Mutating a minibinder against serine acetyltransferase

The target, a serine acetyltransferase from Bacillota (possibly a single domain): MLLKVEKLVKMYKIPILGGGGAKELNYLLGVDIPRCVVIGKNVMFPHNSIGTVIHDNTVIEDNVKIYQNVTLGRADVYKSSKDANTEFKGFHIKEGACICAGAKLICKKGTLVVGKNAVVGANAVLLNSIGDNEIWSGVPAKFIGMRDRVELDIEGENEIT

The starting binder, an 84-residue helical minibinder: SREKIEMVERILSLVRNGEYDALKRYLKEIIAEMDRRIDEGEGAIRANGAMYLVSKRLLEYLREGDYEELEDIAEIYLEMLKAQ

Structure prediction before any mutation:
């Protein structure tokens, strides 16, 4: 289906188009980000997020980094679909959060929330929501500290308040 | 959904009528309510997430005085909502 160039350019300004328009390219690169994932602006996928799989019920806010080999998934993947827990809602990755390489975010029920500017350490297995500015790591992930404040990006986070 | 269509129609009315202070307050209300629904697991997370992020973007355009872009994005989003 052919769309007018003007409409296509405007559609790129809408956050919810980021995943959907690139589905086939993502498949070729070994990345599975469903087109229905809601993605904010300036979301970074370092190393093209090779091996990253994100559940389609995910909201990713602005300035989030999601590295390679990350999984956002349900806790009941070993069950048949008829036995699956219906209380699962999704993932909410808030502004400025960093999901480091190999991290596994596994949600049993409700929404698993990663707070603003929170960090999930490399290869961590996160089973519960975490608060703003919190750093969690390990298997299973444990709280290991706080960030003092959002580290400033020289490209302009201080310019836009 | 019907609720979200009505929200965007109200946004469009406010920007077209130049009611920018009212639009700013309304967008902030939407953002807060959508954030709450997402985190509490109320309703459809993708639909609430989309409204949440679009509203944040519209508020940015409003603060920058870019009313034409605000209206364009809202119209496209309204089209998408009606096509569902």
């Amino acid at each position: 289906m052919l769309l007018k160039v003007e409409k296509l350019v405007k559609m790129y300004k809408i956050p919810i188009l980021g995943g959907g328009g690139a589905k086939e390219l993502n498949y070729l690169l070994g990345v599975d980000i469903p087109r229905c994932v809601v993605i904010g602006k300036n979301v970074m996928f370092p190393h093209n997020s090779i091996g990253t799989v994100i559940h389609d019920n995910t909201v990713i806010e602005d300035n989030v980094k999601i590295y390679q080999n990350v999984t956002l998934g349900r806790a009941d993947v070993y069950k048949s679909s008829k036995d699956a827990n219906t209380e699962f809602k999704g993932f909410h990755i808030k502004e400025g959060a960093c999901i480091c390489a190999g991290a596994k975010l596994i949600c049993k029920k409700g929404t698993l929330v990663v707070g603003k500017n929170a960090v999930v350490g490399a290869n961590a297995v996160l089973l519960n929501s975490i608060g703003d500015n919190e750093i969690w790591s390990g298997v299973p992930a444990k709280f290991i500290g706080m960030r003092d404040r959002v580290e400033l990006d020289i490209e302009g986070e201080n310019e836009i308040t | 959904s019907r609720e979200k269509i009505e929200m965007v129609e109200r946004i469009l009315s406010l920007v077209r009528n130049g009611e920018y202070d009212a639009l700013k307050r309304y967008l902030k209300e939407i953002i807060a309510e959508m954030d709450r629904r997402i985190d509490e697991g109320e309703g459809a997370i993708r639909a609430n997430g989309a409204m949440y992020l679009v509203s944040k973007r519209l508020l940015e355009y409003l603060r920058e005085g870019d009313y034409e872009e605000l209206e364009d994005i809202a119209e496209i989003y309204l089209e998408m909502l009606k096509a569902q």

The site combines strands and loops, with hydrophobic target residues V38, V59 and V113 near H92 and the charged K41, E61, D62 and K94. Binder helices 2 and 3 lie against this surface, while helix 4 starts out beside a target helix carrying K13 and I14.

All structures and binding effects here are computed, not measured. Each step mutates the template, meaning the best binder so far, and is compared with it.

Step 1 is G41F, at a loop glycine that grazes target K89 and T111. We'd expect this variant to bind far more weakly than the template. No reliable pose emerges. The loop may need glycine's backbone freedom, or may lack room for a ring.

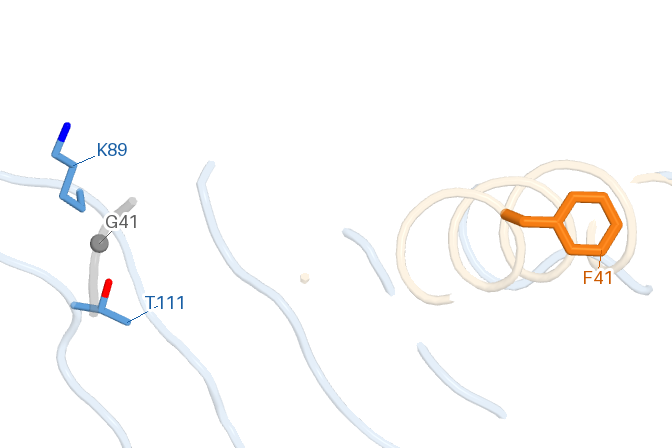
G41F laid onto the earlier pose near target K89 and T111, with the old residue gray, the new one orange and target residues blue. Dashes in these pictures mark polar contacts in a single prediction; the text goes by what most predictions agree on, which may be fewer bonds.

Step 2 pairs I30V with Y52F. I30 in helix 2 has no lasting target contact, while Y52 in helix 3 packs against target E61 and hydrogen bonds to it. The pair is likely an improvement and becomes the template. V30 stays off the target, and F52 keeps the packing without the hydrogen bond. The hydroxyl therefore seems dispensable, though neither mutation can be credited separately.

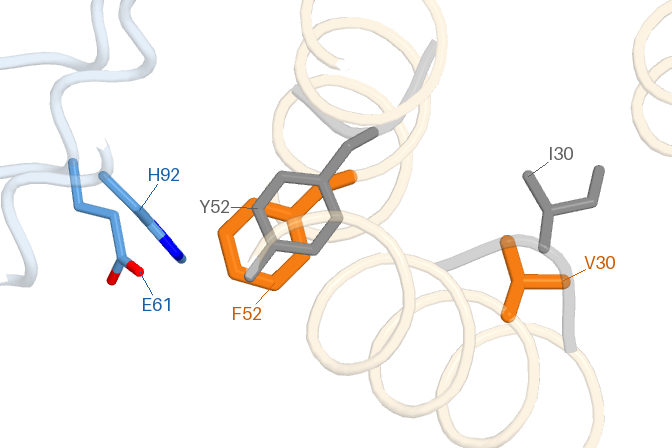
Y52F and I30V with target E61 and H92.

Step 3 combines A50I and L53Q in helix 3. A50 brushes target V38, and L53 packs against target V38 and I39. With both mutations, the binder is predicted to bind much less strongly. It finds no dependable placement. Polar glutamine may suit that hydrophobic patch poorly, although the branched isoleucine could also interfere.

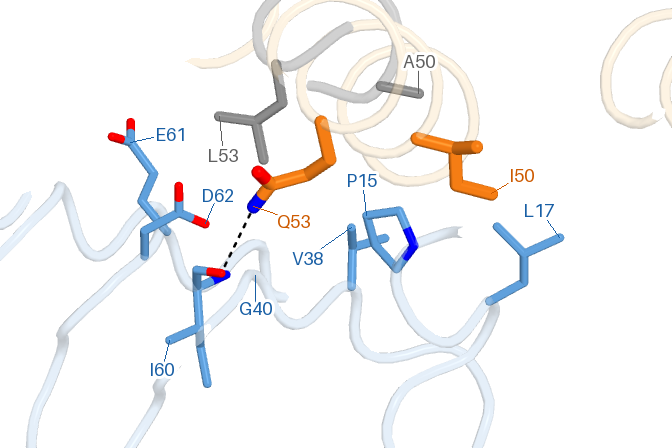
L53Q and A50I with target residues including V38, G40 and E61.

Step 4 is D39A with R57Y. D39 in helix 2 hydrogen bonds to target H92, forms a salt bridge with target K94 and packs against target V113. R57 in helix 3 pairs with target D62 and rests against the like-charged target K41. The predicted outcome is a large loss. A39 merely grazes target T111, while Y57 packs against both of arginine's partners, hydrogen bonding to target D62 and the backbone of target K41. Binder K56 gains a salt bridge to target E95, but the new contacts apparently cannot replace the lost charge pairs.

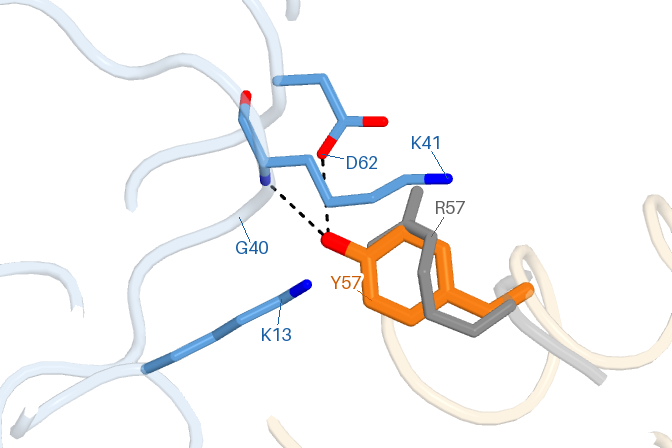
R57Y with target K13, G40, K41 and D62.

Step 5 makes D39E and L53A, changing the aspartate at target H92 and K94 and the leucine on target V38 and I39. We'd expect much weaker binding than the template's. The model cannot settle on a complex. Glutamate keeps the charge but may overreach, and alanine gives up most of leucine's hydrophobic surface, so either could be responsible.

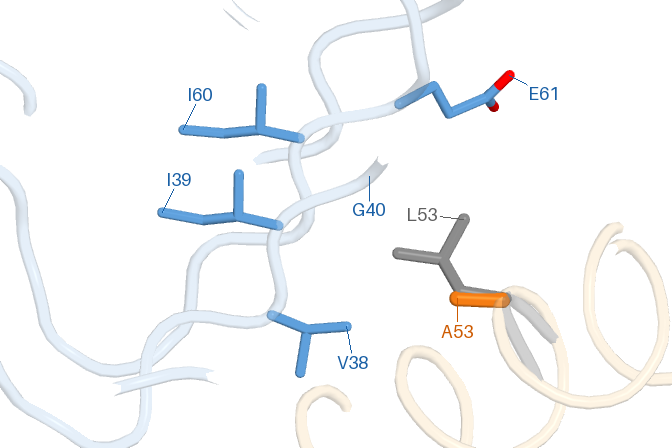
L53A laid onto the earlier pose, near target V38, I39 and E61.

Step 6 is A50M alone, at the alanine just touching target V38. It is likely a wash, so the template stays. M50 reaches target I16, and binder K56 pairs with target E95, without a net benefit. There seems to be room here for a long, flexible side chain.

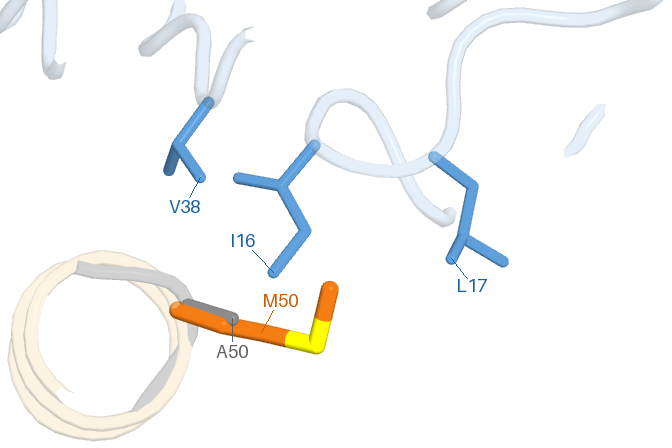
A50M with target I16, L17 and V38.

Step 7 combines L53F and L59W in helix 3. L53 sits on target V38 and I39, whereas L59 makes no regular target contact. So mutated, the binder should bind far less strongly, by prediction. Its position becomes uncertain. Phenylalanine may fit leucine's space badly despite being hydrophobic, or tryptophan may disturb the binder's own packing.

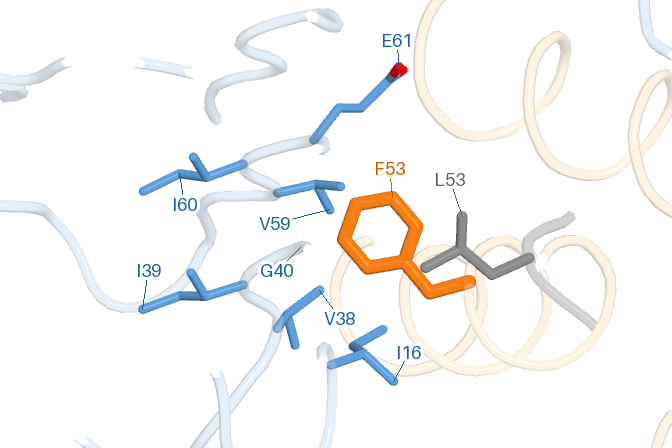
L53F with target residues including V38, I39 and V59.

Step 8 is I38V with R46E. I38 in helix 2 packs against target H92 and makes a backbone hydrogen bond to target T111. R46 in helix 3 lies against target C36, D56 and N57, with a salt bridge to the aspartate and a hydrogen bond to the asparagine. The computed result is a heavy loss. V38 in the binder keeps isoleucine's contacts, but E46 only skims target C36 and V38. Binder I45 leaves target V59, while binder K56 picks up target E95. Putting a negative charge near target D56 is the likelier culprit, though it is not tested alone.

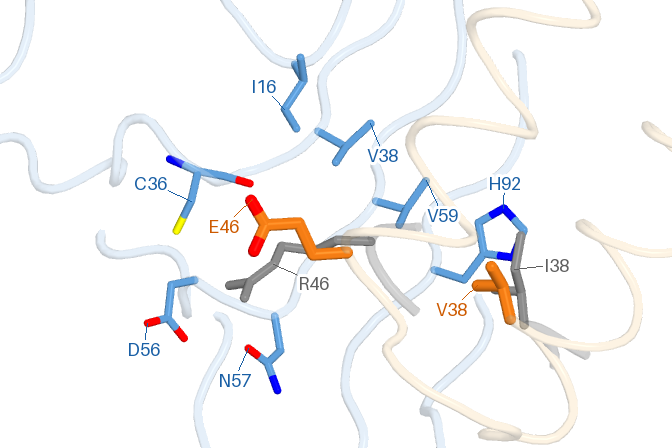
R46E and I38V with target residues including D56, N57 and H92.

Step 9 is I76W in helix 4, where the template's isoleucine has no persistent target contact. We'd expect stronger binding, and this becomes the template. W76 packs against target M11 and L17 as the pose shifts. Binder V54 now meets target I16, and binder K56 pairs with target E95. The large indole plausibly reaches hydrophobic surface that isoleucine does not.

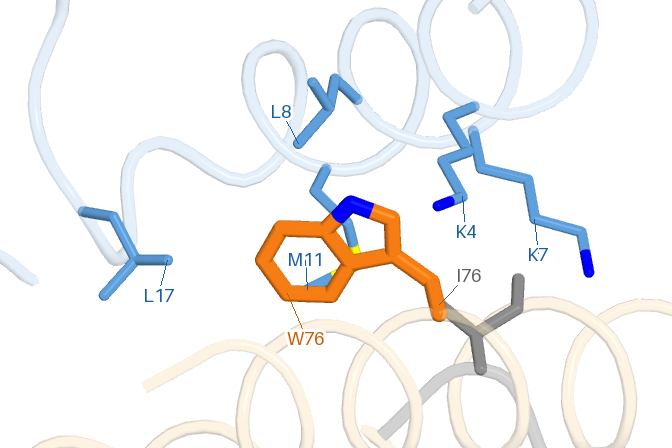
I76W with target residues including M11 and L17.

Step 10 is I38M, at the residue that packs on target H92 and hydrogen bonds through its backbone to target T111. This is likely a major setback. No trustworthy pose is found, so there are no new contacts to explain why such a modest swap costs so much.

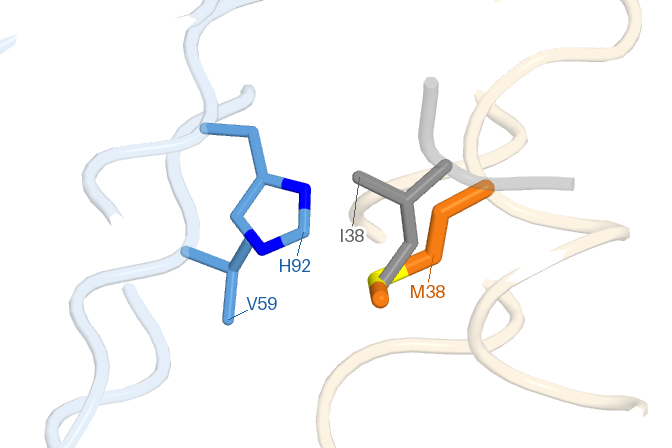
I38M with target V59 and H92.

Step 11 is E75D, at a helix 4 position that does not consistently touch the target. The mutated binder is predicted to bind about as strongly, and the template is kept. D75 also stays clear, and binder V54 loses its packing on target I16. Shortening an unengaged acid seems to matter little.

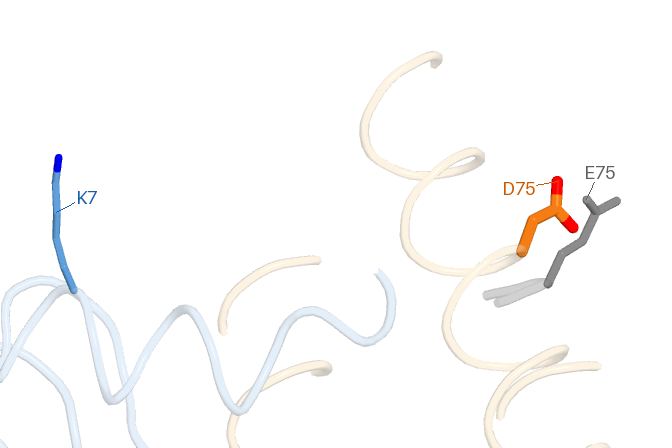
E75D with target K7.

Step 12 pairs D35N with R46V. D35 in helix 2 forms a salt bridge with target K94 while sitting near the like-charged target E61. R46 now packs against target C36 and hydrogen bonds to target N57. Relative to the template, the prediction is a loss. N35 only brushes its neighbors, V46 packs against target V38 and N57 without the hydrogen bond, and binder I45 loses target V59. Reduced repulsion and new packing apparently fail to repay the missing polar contacts.

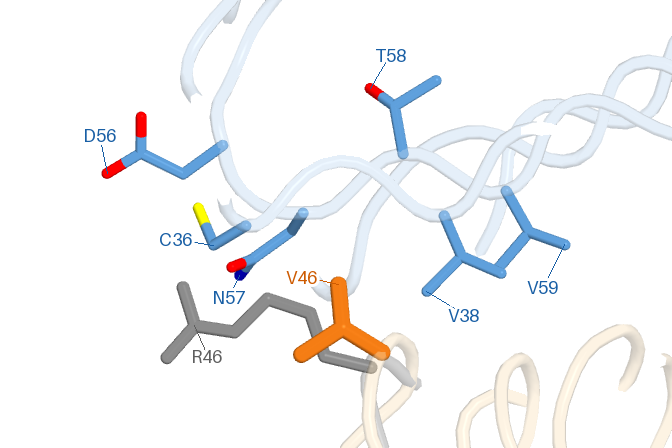
R46V with target residues including C36, V38 and N57.

Step 13 is G49A, at a helix 3 glycine in light contact with target V38 and V59. We'd expect far weaker binding than the template's. A49 packs against both valines, but binder L53 loses target I39 and binder K56 loses target E95. Alanine normally favors a helix, yet here its methyl probably props the helix away from the target.

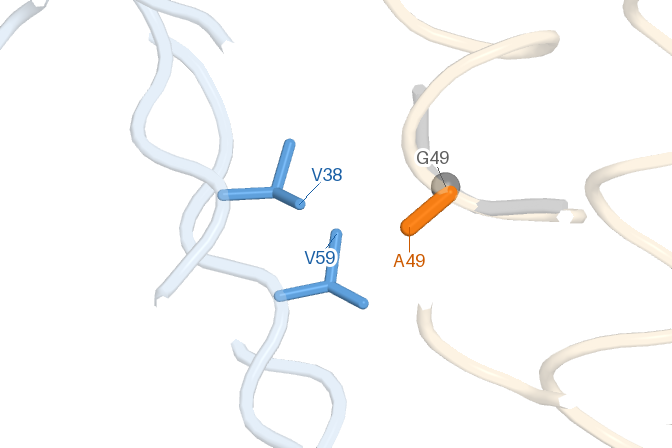
G49A with target V38 and V59.

Step 14 combines K4P and I38M. K4 in helix 1 is out of regular contact with the target, and I38 still engages target H92 and T111. The combination is likely an improvement and becomes the template. M38 keeps those contacts and adds target V59, while P4 stays off the interface. Three binder residues each give up a target partner: L53 loses I39, V54 loses I16 and K56 loses E61. Since I38M alone fares so badly in step 10, the extra packing cannot be the whole explanation. Proline may subtly alter the binder's fold, but the contacts don't show how.

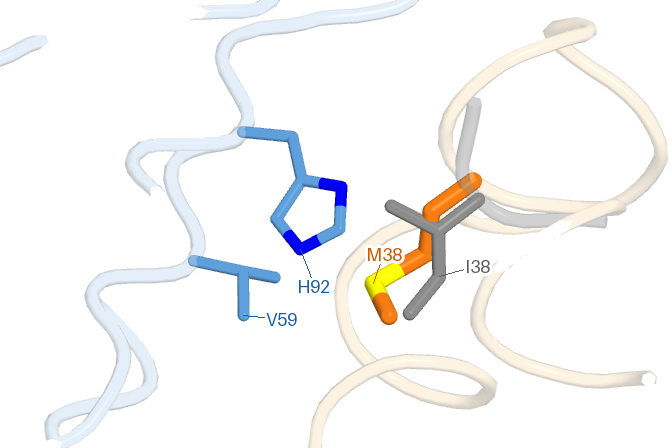
I38M with target V59 and H92.

Step 15 is M80E in helix 4, where methionine no longer holds a target contact. The mutated binder is expected to bind about as strongly, and is not carried forward. E80 finds no partner either, though the pose moves and binder L53 comes off target V38. The position seems peripheral enough to accept a charge.

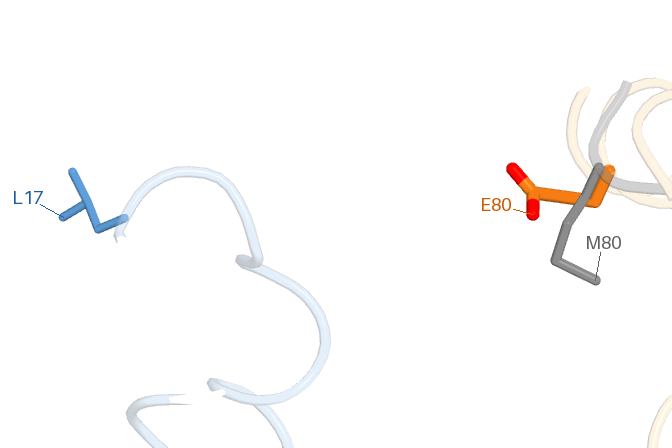
M80E with target L17.

Step 16 tries A50M on the current template, where alanine still grazes target V38. The computed outcome is a wash, leaving the template unchanged. This time methionine also only grazes target V38, so its extra length appears to go unused.

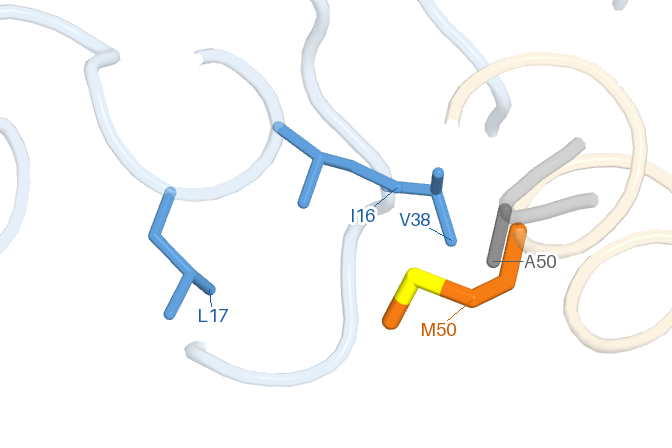
A50M with target I16, L17 and V38.

Step 17 is M51Q with V54T, two helix 3 residues without stable target contacts. We'd expect binding on par with the template's, which stays. Neither polar replacement engages the target, which probably explains the indifference.

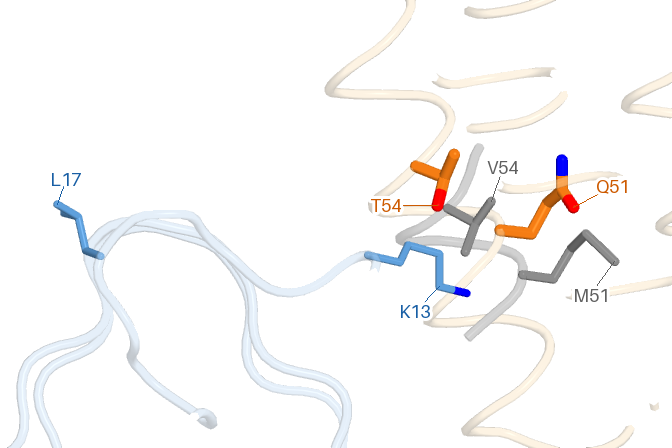
V54T and M51Q with target K13 and L17.

The best design comes from step 14 and carries K4P, I30V, I38M, Y52F and I76W. It has a confidently modelled interface and is predicted to bind far better than the start.

Its sequence: SREPIEMVERILSLVRNGEYDALKRYLKEVIAEMDRRMDEGEGAIRANGAMFLVSKRLLEYLREGDYEELEDIAEWYLEMLKAQ

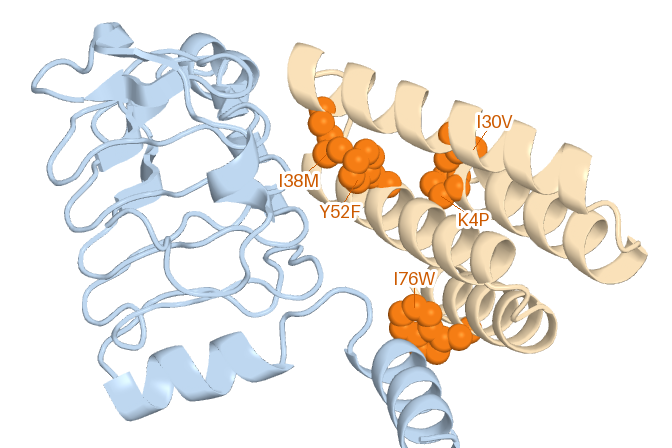
The whole final complex, with the target pale blue, the binder pale orange and side chains that differ from the start as orange spheres.

The predictions favor an interface carried by helices 2 and 3. Keep aspartates at binder 35 and 39 facing target K94, with D39 also bonding to target H92. Keep R46 for target N57, R57 for target D62 and L53 against target V38, bearing in mind that all five positions are only tested in double mutants. In the final model, binder K56 and E60 add salt bridges to target E95 and K41, and binder I45 packs against target N57 and G90.

Binder 38 suits a hydrophobic side chain against target H92, though methionine is favored only alongside P4. Phenylalanine serves at 52. Tryptophan is favored at 76, although its packing on target M11 and L17 is not among the final model's steady contacts. Changes tried at 51, 54, 75 and 80, like methionine at 50, make little predicted difference. Above all, the predictions argue against adding bulk at binder G41 and G49, or trading established charge pairs for extra packing.